# Design review: a minibinder against a bacterial ABC transporter ATPase

The surface under review combines helices and loops, with exposed leucine and tyrosine side chains alongside charged residues and accessible backbone groups. It belongs to the ATPase component of a bacterial ABC-type multidrug transport system, and a helical minibinder of 65 residues covers it. All structures and outcomes described here are model predictions, and none is an experimental result.

Target sequence: MNVVVEAQDLIKDYNGFRAVNGVSFSVAQGEIFGLLGPNGAGKTTTILMLLGMSEPTSGVVRICGYDPTKEPLKVKRITGYLPENVGFYEDLTAKENLLYLAKLNGIKEDVALKKIDEVLATVGLLDVRDKLVGTYSKGMRQRLGLASVLIKDPKLVILDEPTTGIDPEGTEQVLDLIRRMSREMGVSILLSSHLLYQVQQVCDRVGIMFKGKMVAQGSIEDIGRQVLGEREGVMKLTYSFINEEALKKLDGIEGITEKRIANNTIIVKFDETRKLDIVREVVMRGFLPIEVKGKEYSLEEIYIRYFREG

Starting binder sequence: MTAEELLQKVKDYVNSRGINISNLRKDPELFDEFISFEYEFNGMKGDKKAYDWFKEEMREWLKEQ

Predicted starting complex, target first:
């Protein structure tokens, strides 16, 4: 698997204050990786080191094989960055803003104009391309920010708090765009957020940051098993039709600690060490579901458990 | 806004947008357009000394990148 971002033991000190303290992680090609944590956890400082805008005190960064400290222009050419508060010229149209950026990046005007229409269509702003950006909502400006990042065909896109301050409808549009950039365009994405629900909806893997350290990382499933424990299992047994009486068919099965019905699904909590015995008993009773799903971890549960123990 | 504040704002814009500054270093007409645009659209008018200072500071900063 190709690695687009490689960070090894990153440390950043500011006048005796260690803002980032031994952070290591990687982002695979086409992956959406989330830096999750409270403000001040080191997320932005980490991003700035990846972009070559801040030199690490120690540690190694590679972006598509380039060291951003030594080869910053090569990294900037292949990387799109959307900061938390993206600014546009409000007295210019969306098209004019993007053409200016394209020109500064050395894109010829005829190529830029065609590309601008493509990226505006991608973010759903083509029909308002000739309206002044000052008339745009915050959500529209954020989508224009994503268009501005895409104009140079980046291999990596870094998004700093991409949904903060946006209404729910606009937020969903931004999250959909992030998903499509990865899934349909093959773009690798690193995003920072303190908004757990949103990270869970779009990220393939996350790194939880706290006080300059990455204290956990991996898929949401991997982190959930490590933080919430392997001792509590959850399975969802879906049937074509059941009612409340169906819960009785699971009565007396050793290891089941809780069961309830939601629609045509029984949600069973159990001692994970008893999983195979429970499955065997369900089969032996002839109560066969049409679908079985395992535990789906919530980032909120993981985050609360992790920081409540501190 | 002071010319020093403008200088920092424009540096931040260039960096945050990942602009390939080699074009600004190689093309004097593009550089002049860039300077004029940033100065005017940030409300800086009528002060030739501040304009000239901003232009030269940006030129020197771009060389260092």
């Amino acid at each position: 698997m190709n690695v687009v971002v490689e960070a090894q033991d990153l440390i950043k000190d500011y006048n005796g204050f260690r803002a980032v303290n031994g952070v290591s992680f990687s982002v695979a090609q086409g992956e959406i990786f989330g830096l999750l944590g409270p403000n001040g956890a080191g997320k932005t400082t980490t991003i700035l080191m990846l972009l070559g805008m801040s030199e690490p005190t120690s540690g190694v960064v590679r972006i598509c094989g380039y060291d951003p400290t030594k080869e910053p222009l090569k990294v900037k050419r292949i990387t799109g960055y959307l900061p938390e508060n993206v600014g546009f010229y409000e007295d210019l149209t969306a098209k004019e803003n993007l053409l200016y950026l394209a020109k500064l990046n050395g894109i010829k005007e005829d190529v830029a104009l065609k590309k601008i229409d493509e990226v505006l269509a991608t973010v759903g702003l083509l029909d308002v391309r000739d309206k002044l950006v000052g008339t745009y909502s915050k959500g529209m400006r954020q989508r224009l920010g994503l268009a501005s990042v895409l104009i140079k065909d980046p291999k990596l896109v870094i998004l700093d708090e991409p949904t903060t301050g946006i209404d729910p409808e606009g937020t969903e549009q931004v999250l959909d765009l992030i998903r499509r950039m990865s899934r349909e365009m093959g773009v690798s994405i690193l995003l920072s957020s303190h908004l757990l629900y949103q990270v869970q909806q779009v990220c393939d893997r996350v790194g939880i940051m706290f006080k300059g350290k990455m204290v956990a990382q991996g898929s949401i499933e991997d982190i959930g098993r490590q933080v919430l424990g392997e001792r509590e299992g959850v399975m969802k047994l879906t049937y074509s039709f059941i009612n409340e009486e169906a819960l009785k068919k699971l009565d007396g099965i050793e290891g089941i600690t809780e069961k309830r019905i939601a629609n045509n699904t029984i949600i069973v909590k159990f001692d994970e060490t008893r999983k195979l015995d429970i499955v065997r008993e369900v089969v032996m009773r002839g109560f066969l579901p049409i679908e079985v799903k395992g535990k789906e971890y919530s980032l909120e549960e993981i985050y609360i458990r992790y920081f409540r123990e501190g | 806004m002071t010319a020093e504040e403008l200088l920092q704002k424009v540096k931040d814009y260039v960096n945050s947008r990942g602009i390939n500054i080699s074009n600004l270093r190689k093309d004097p007409e593009l550089f002049d357009e860039f300077i004029s645009f940033e100065y005017e659209f940030n409300g800086m008018k009528g002060d030739k000394k501040a304009y000239d200072w901003f232009k030269e500071e940006m030129r020197e900063w771009l060389k260092e990148q």

The starting binder meets the target through its first helix, the loop that follows, its second helix and one face of its third helix. Each variant makes one substitution in the incumbent, meaning the best design so far, and is compared with it.

## The contacts around target Lys103 and Leu104

With histidine in place of binder Ile19, predicted binding is weaker. The isoleucine sits in the loop after the first helix and rests against target Leu104, whereas the histidine variant has no reliable bound model. A polar ring is plausibly a poorer partner for leucine than a branched hydrocarbon.

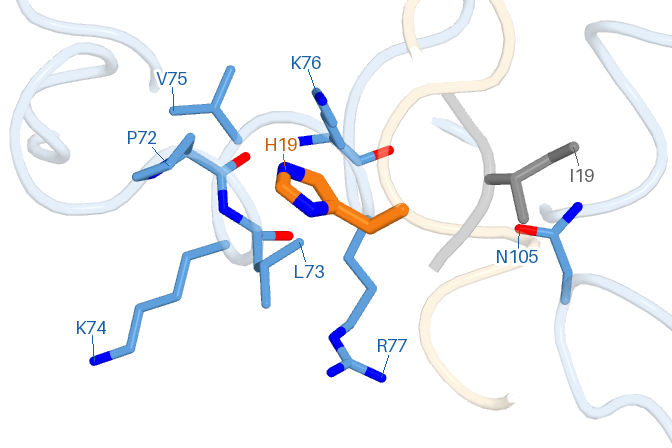
Histidine (orange) in place of binder Ile19 (gray), overlaid on the earlier pose, with target residues including Leu73, Lys76 and Asn105 in blue. Each close-up shows one of several predicted models, with close polar atoms joined by dashes; the description keeps to bonds found in a majority of the models.

Leucine in place of binder Tyr13 leaves predicted binding about the same. From the first helix, the tyrosine lies against target Tyr89, Tyr100 and Leu101. The variant's placement is uncertain, so contacts cannot explain why leucine is tolerated, and the tyrosine stays.

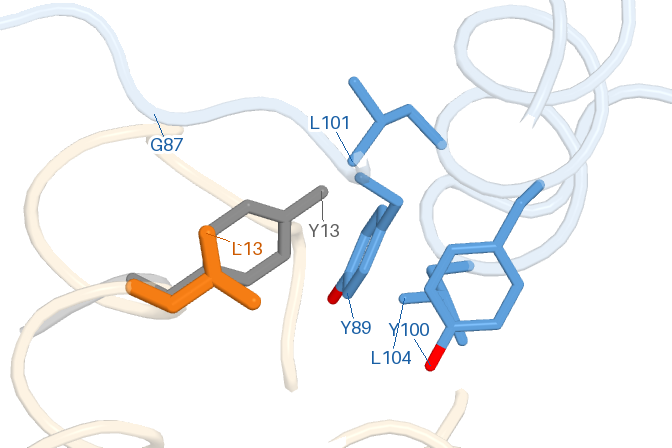
Leucine in place of binder Tyr13, with target Tyr89, Tyr100, Leu101 and Leu104.

A variant with leucine in place of Phe34, on the binder's third helix, is expected to bind about as well as the incumbent. Phenylalanine touches target Leu104, while leucine also reaches target Tyr100 and Lys103, and binder Tyr13 and Val14 gain contact with Leu104. An aromatic ring thus seems dispensable here, but the added contacts bring no clear advantage, and the substitution is not kept.

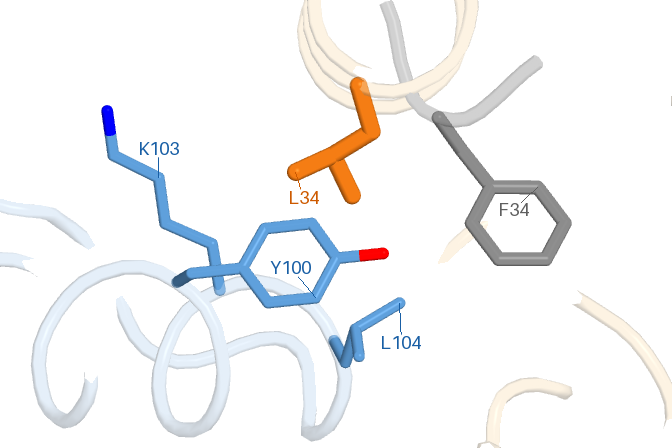
Leucine in place of binder Phe34, with target Tyr100, Lys103 and Leu104.

Threonine in place of binder Glu33 weakens predicted binding. This third-helix glutamate forms a salt bridge with target Lys103, and the variant cannot be placed with confidence. Threonine is short, neutral and less suited to a helix, so the cost may come from the lost charge pairing, a less stable helix or both.

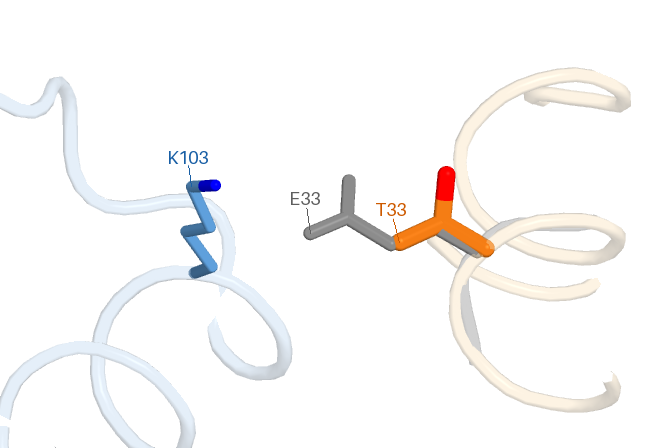
Threonine in place of binder Glu33, with target Lys103.

With tyrosine in place of Ile19, the design is expected to be a weaker binder. No dependable pose shows what becomes of the loop's contact with target Leu104. Taken with the histidine result, this suggests that the position suits a compact aliphatic side chain better than a ring bearing polar atoms.

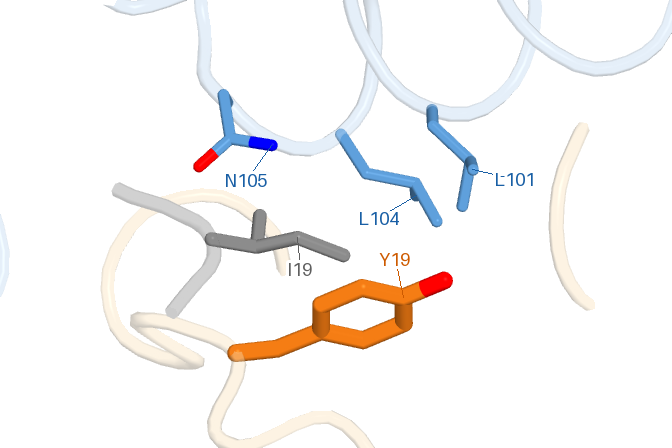
Tyrosine in place of binder Ile19, with target Leu101, Leu104 and Asn105.

## The third helix beside target Tyr89 and Tyr100

Tyrosine in place of binder Glu38 gives weaker predicted binding. The glutamate hydrogen-bonds to target Tyr89 and Tyr100, a natural role for a carboxylate facing phenolic hydroxyls. The variant's bound arrangement is unresolved, but a bulky ring with a single hydroxyl probably cannot reproduce that bridge.

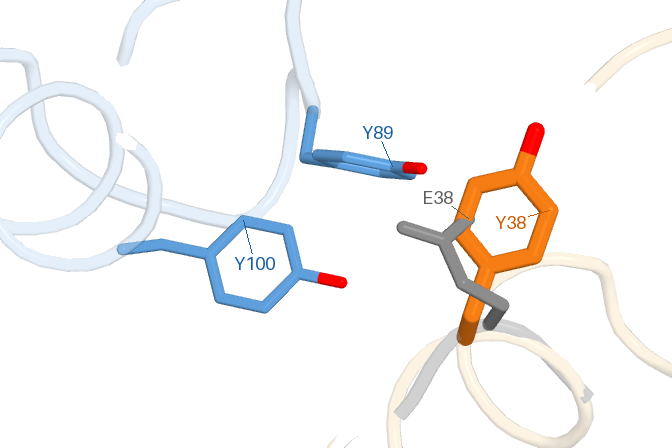
Tyrosine in place of binder Glu38, overlaid on the earlier pose, with target Tyr89 and Tyr100.

When the binder carries leucine in place of Glu38, predicted binding is weaker. Leucine suits a helix and could in principle lie against aromatic rings, but its side chain cannot accept hydrogen bonds from the two target tyrosines. That is the likely cost, although there is no trustworthy model of the complex to confirm it.

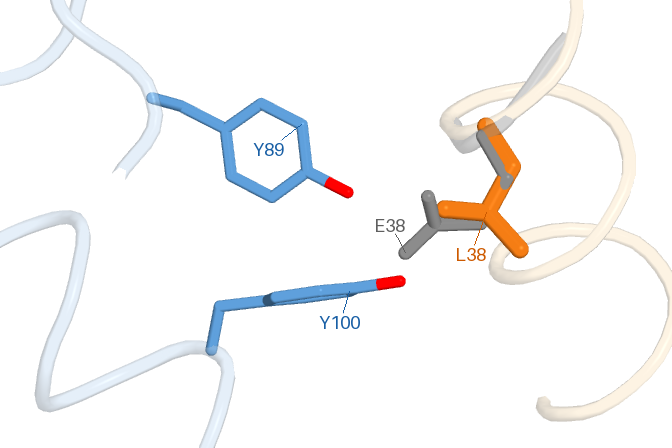
Leucine in place of binder Glu38, superimposed on the earlier pose beside target Tyr89 and Tyr100.

Methionine in place of Glu38 is also expected to make a weaker binder. It offers similar reach and flexibility without the carboxylate that links target Tyr89 and Tyr100, and again the pose is uncertain. Together, these replacements suggest that the site depends on hydrogen bonding more than on filling space.

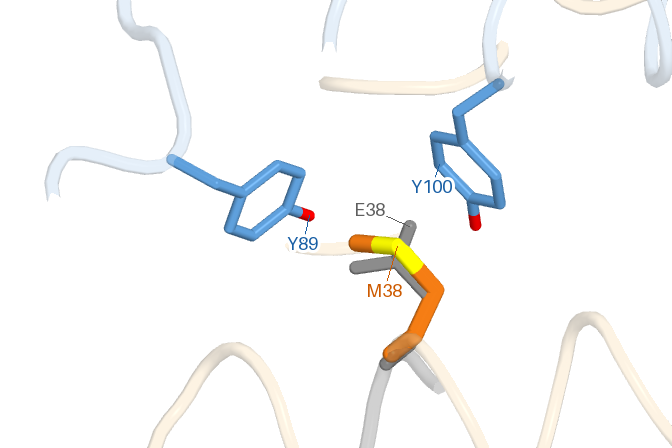
Methionine in place of binder Glu38, overlaid on the earlier pose, with target Tyr89 and Tyr100.

With glutamate in place of binder Phe41, predicted binding is stronger. The third-helix phenylalanine lies against target Tyr89 and Leu92. Glutamate keeps only the Tyr89 contact and brings its negative charge close to target Asp91, which would ordinarily be unfavorable, so the local contacts do not explain the gain. Elsewhere, binder Asn23 adds a hydrogen bond to the backbone of target Leu104, which may contribute. This variant replaces the starting design as the incumbent.

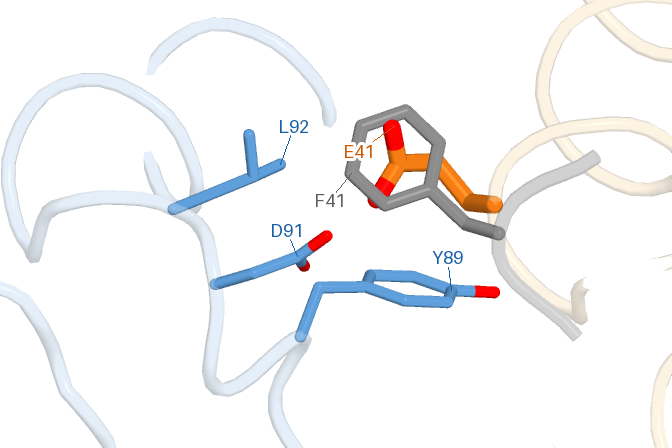
Glutamate in place of binder Phe41, with target Tyr89, Asp91 and Leu92.

## The flank formed by target Leu73, Tyr81 and Pro83

Phenylalanine in place of Gln65, at the binder's C terminus, makes predicted binding weaker. The glutamine has no consistent partner on the target. Phenylalanine reaches target Leu73, and binder Phe34 gains contact with target Tyr100. However, binder Ile21 loses Leu73, binder Ser16 loses target Pro83, and binder Arg17 no longer hydrogen-bonds to target Ser148. The new terminal contact may come at the expense of more useful ones.

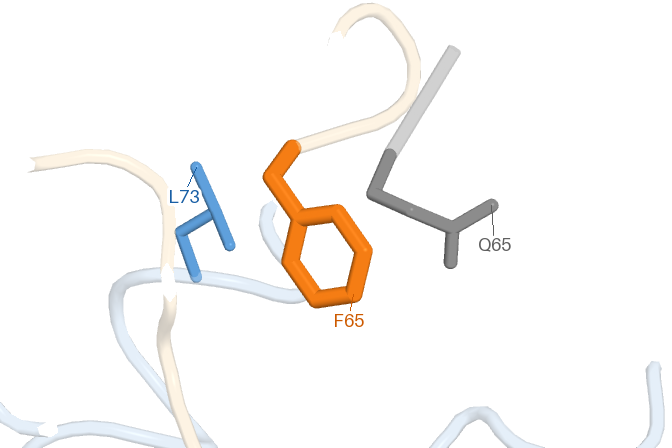
Phenylalanine in place of binder Gln65, with target Leu73 and the earlier binder overlaid on the new pose.

The variant with isoleucine in place of Ser16 is expected to be a stronger binder. Both side chains lie against target Tyr81 and Pro83 from the first helix, but isoleucine presents more nonpolar surface to those rings, which probably accounts for the gain. Although binder Asn15 loses contact with target Met53, Ile16 joins Glu41 in the incumbent.

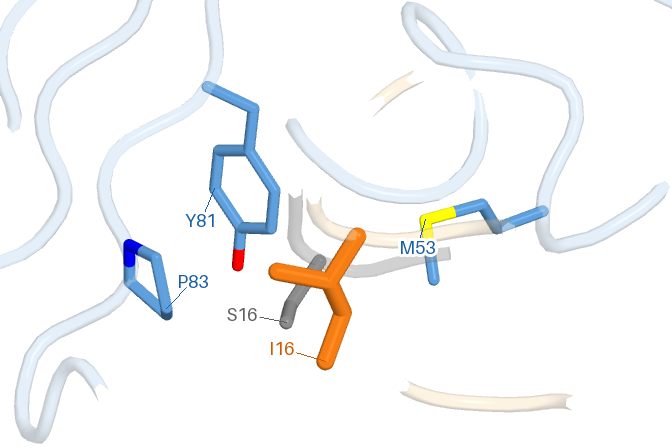
Isoleucine in place of binder Ser16, with target Met53, Tyr81 and Pro83.

## Along the target helix from Tyr100 to Asn105

Tryptophan in place of binder Phe37 leads to weaker predicted binding. In the incumbent, this third-helix ring touches target Tyr89, Leu92 and Tyr100. Tryptophan retains the latter two but loses Tyr89, suggesting that the larger indole fits less well among them.

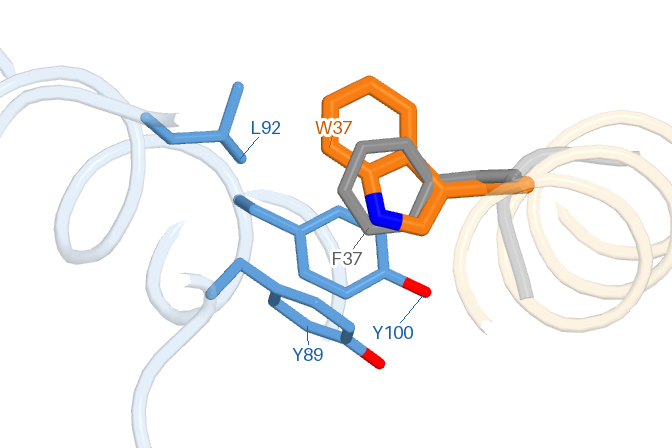
Tryptophan in place of binder Phe37, with target Tyr89, Leu92 and Tyr100.

With methionine in place of Asn23, on the binder's second helix, predicted binding is essentially unchanged. Asparagine hydrogen-bonds to the backbone of target Leu104 and Asn105, whereas methionine rests against target Gly106. The new packing may offset the lost polar contacts, and the incumbent keeps its asparagine.

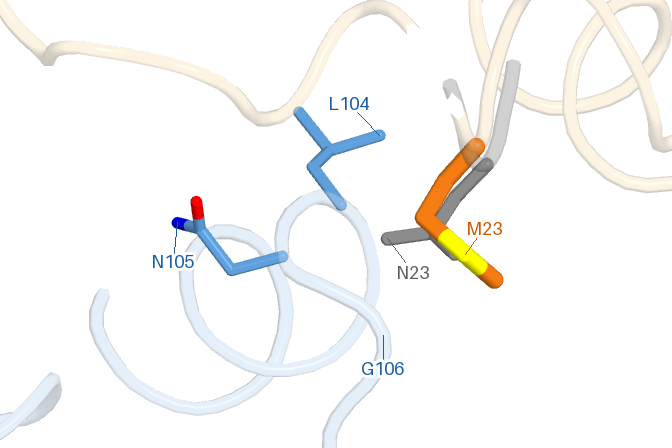
Methionine in place of binder Asn23, with target Leu104, Asn105 and Gly106.

Valine in place of Phe34 is expected to give a weaker binder. Valine still touches target Leu104, but binder Asn20 loses its backbone hydrogen bond to target Asn105, and binder Ile21 loses target Leu73. Since leucine is tolerated in the starting design, valine's shorter reach or its branching near the backbone may alter how the binder sits.

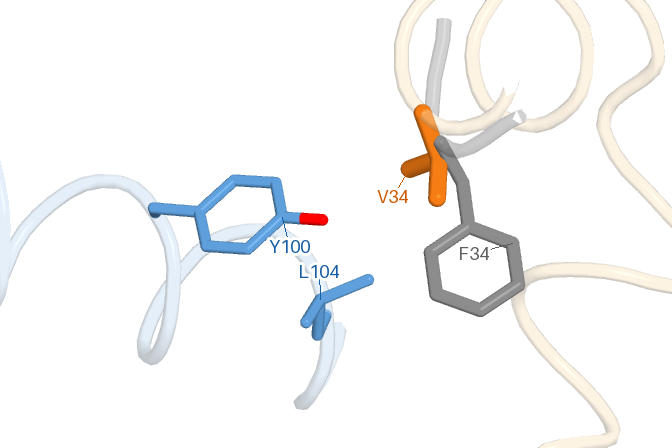
Valine in place of binder Phe34, with target Tyr100 and Leu104.

Tyrosine in place of binder Glu38, now alongside Ile16 and Glu41, makes predicted binding much weaker. The incumbent's Glu38 hydrogen-bonds to target Tyr89 and Tyr100 and also leans on the latter, while the variant yields no convincing pose. The gains at other positions apparently cannot make up for losing this carboxylate.

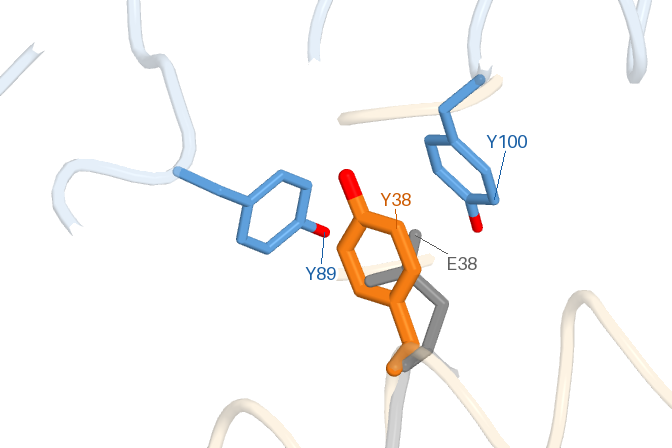
Tyrosine in place of binder Glu38, superimposed on the incumbent's pose, with target Tyr89 and Tyr100.

With tyrosine in place of Phe34, the design is expected to be a far weaker binder. The substitution adds only a hydroxyl to the ring that meets target Leu104. Crowding, or burial of that polar group without a partner, could explain the penalty, but the variant's position on the target is too uncertain to tell.

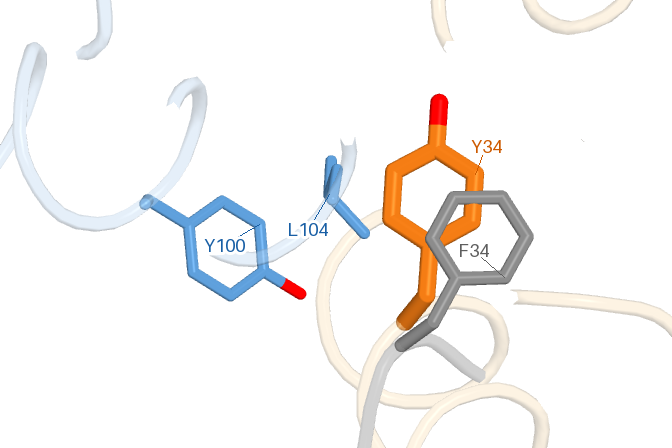
Tyrosine in place of binder Phe34, with target Tyr100 and Leu104.

With phenylalanine in place of binder Tyr13, predicted binding is stronger. The ring keeps target Tyr100 and Leu101 as partners and exchanges target Tyr89 for Leu104. Binder Glu38 stops leaning on Tyr100 but retains its hydrogen bonds. Removing the hydroxyl may let the ring settle against the target leucines, and the neutral result with leucine suggests that being nonpolar is not enough by itself. Phe13 is carried forward.

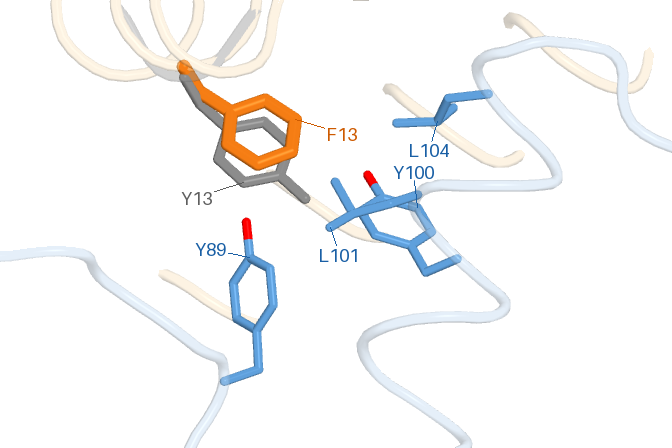
Phenylalanine in place of binder Tyr13, with target Tyr89, Tyr100, Leu101 and Leu104.

## The interface as a whole

The best design of the series carries Phe13, Ile16 and Glu41, and it is expected to be a much stronger binder than the starting design. Its interface is modelled with confidence.

Final binder sequence: MTAEELLQKVKDFVNIRGINISNLRKDPELFDEFISFEYEENGMKGDKKAYDWFKEEMREWLKEQ

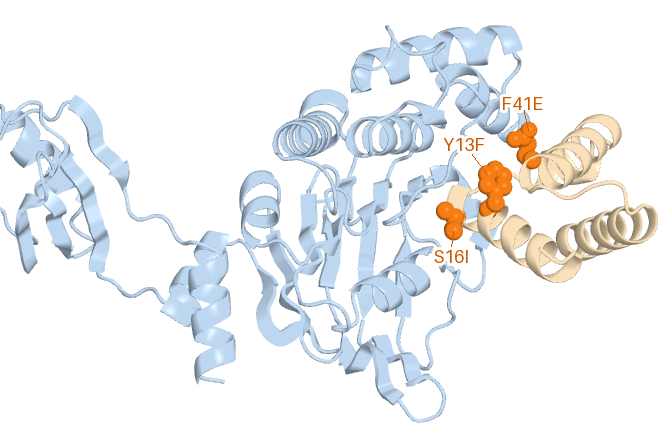
The whole final complex, with the target in pale blue, the binder in pale orange and the side chains that differ from the start as orange spheres.

The predictions favor a closely fitted nonpolar face over target Tyr100, Leu101 and Leu104, supplied by binder Phe13, Ile19, Leu30, Phe34 and Phe37. Among the residues compared, phenylalanine is preferred at binder positions 13 and 37 and isoleucine at 19, while 34 accepts phenylalanine or leucine. Isoleucine at 16 extends the nonpolar coverage to target Tyr81 and Pro83.

Around that face, the models favor glutamate at binder position 38 to bridge target Tyr89 and Tyr100, and at 33 to pair with target Lys103. Glutamate also outperforms phenylalanine at 41, for unclear reasons. Binder Arg17 hydrogen-bonds to target Ser148 and the Gly87 backbone, and the backbones of binder Gly18 and Asn20 engage target Lys152 and Asn105, respectively, although no variant tests these positions directly. Binder position 23 tolerates either asparagine or methionine.

On the binder, the predictions argue against histidine or tyrosine at 19, valine and especially tyrosine at 34, tryptophan at 37, phenylalanine at the C terminus, and giving up the carboxylate at 33 or 38. They favor side chains that match the size and polarity of their site while preserving the hydrogen bonds to the two target tyrosines.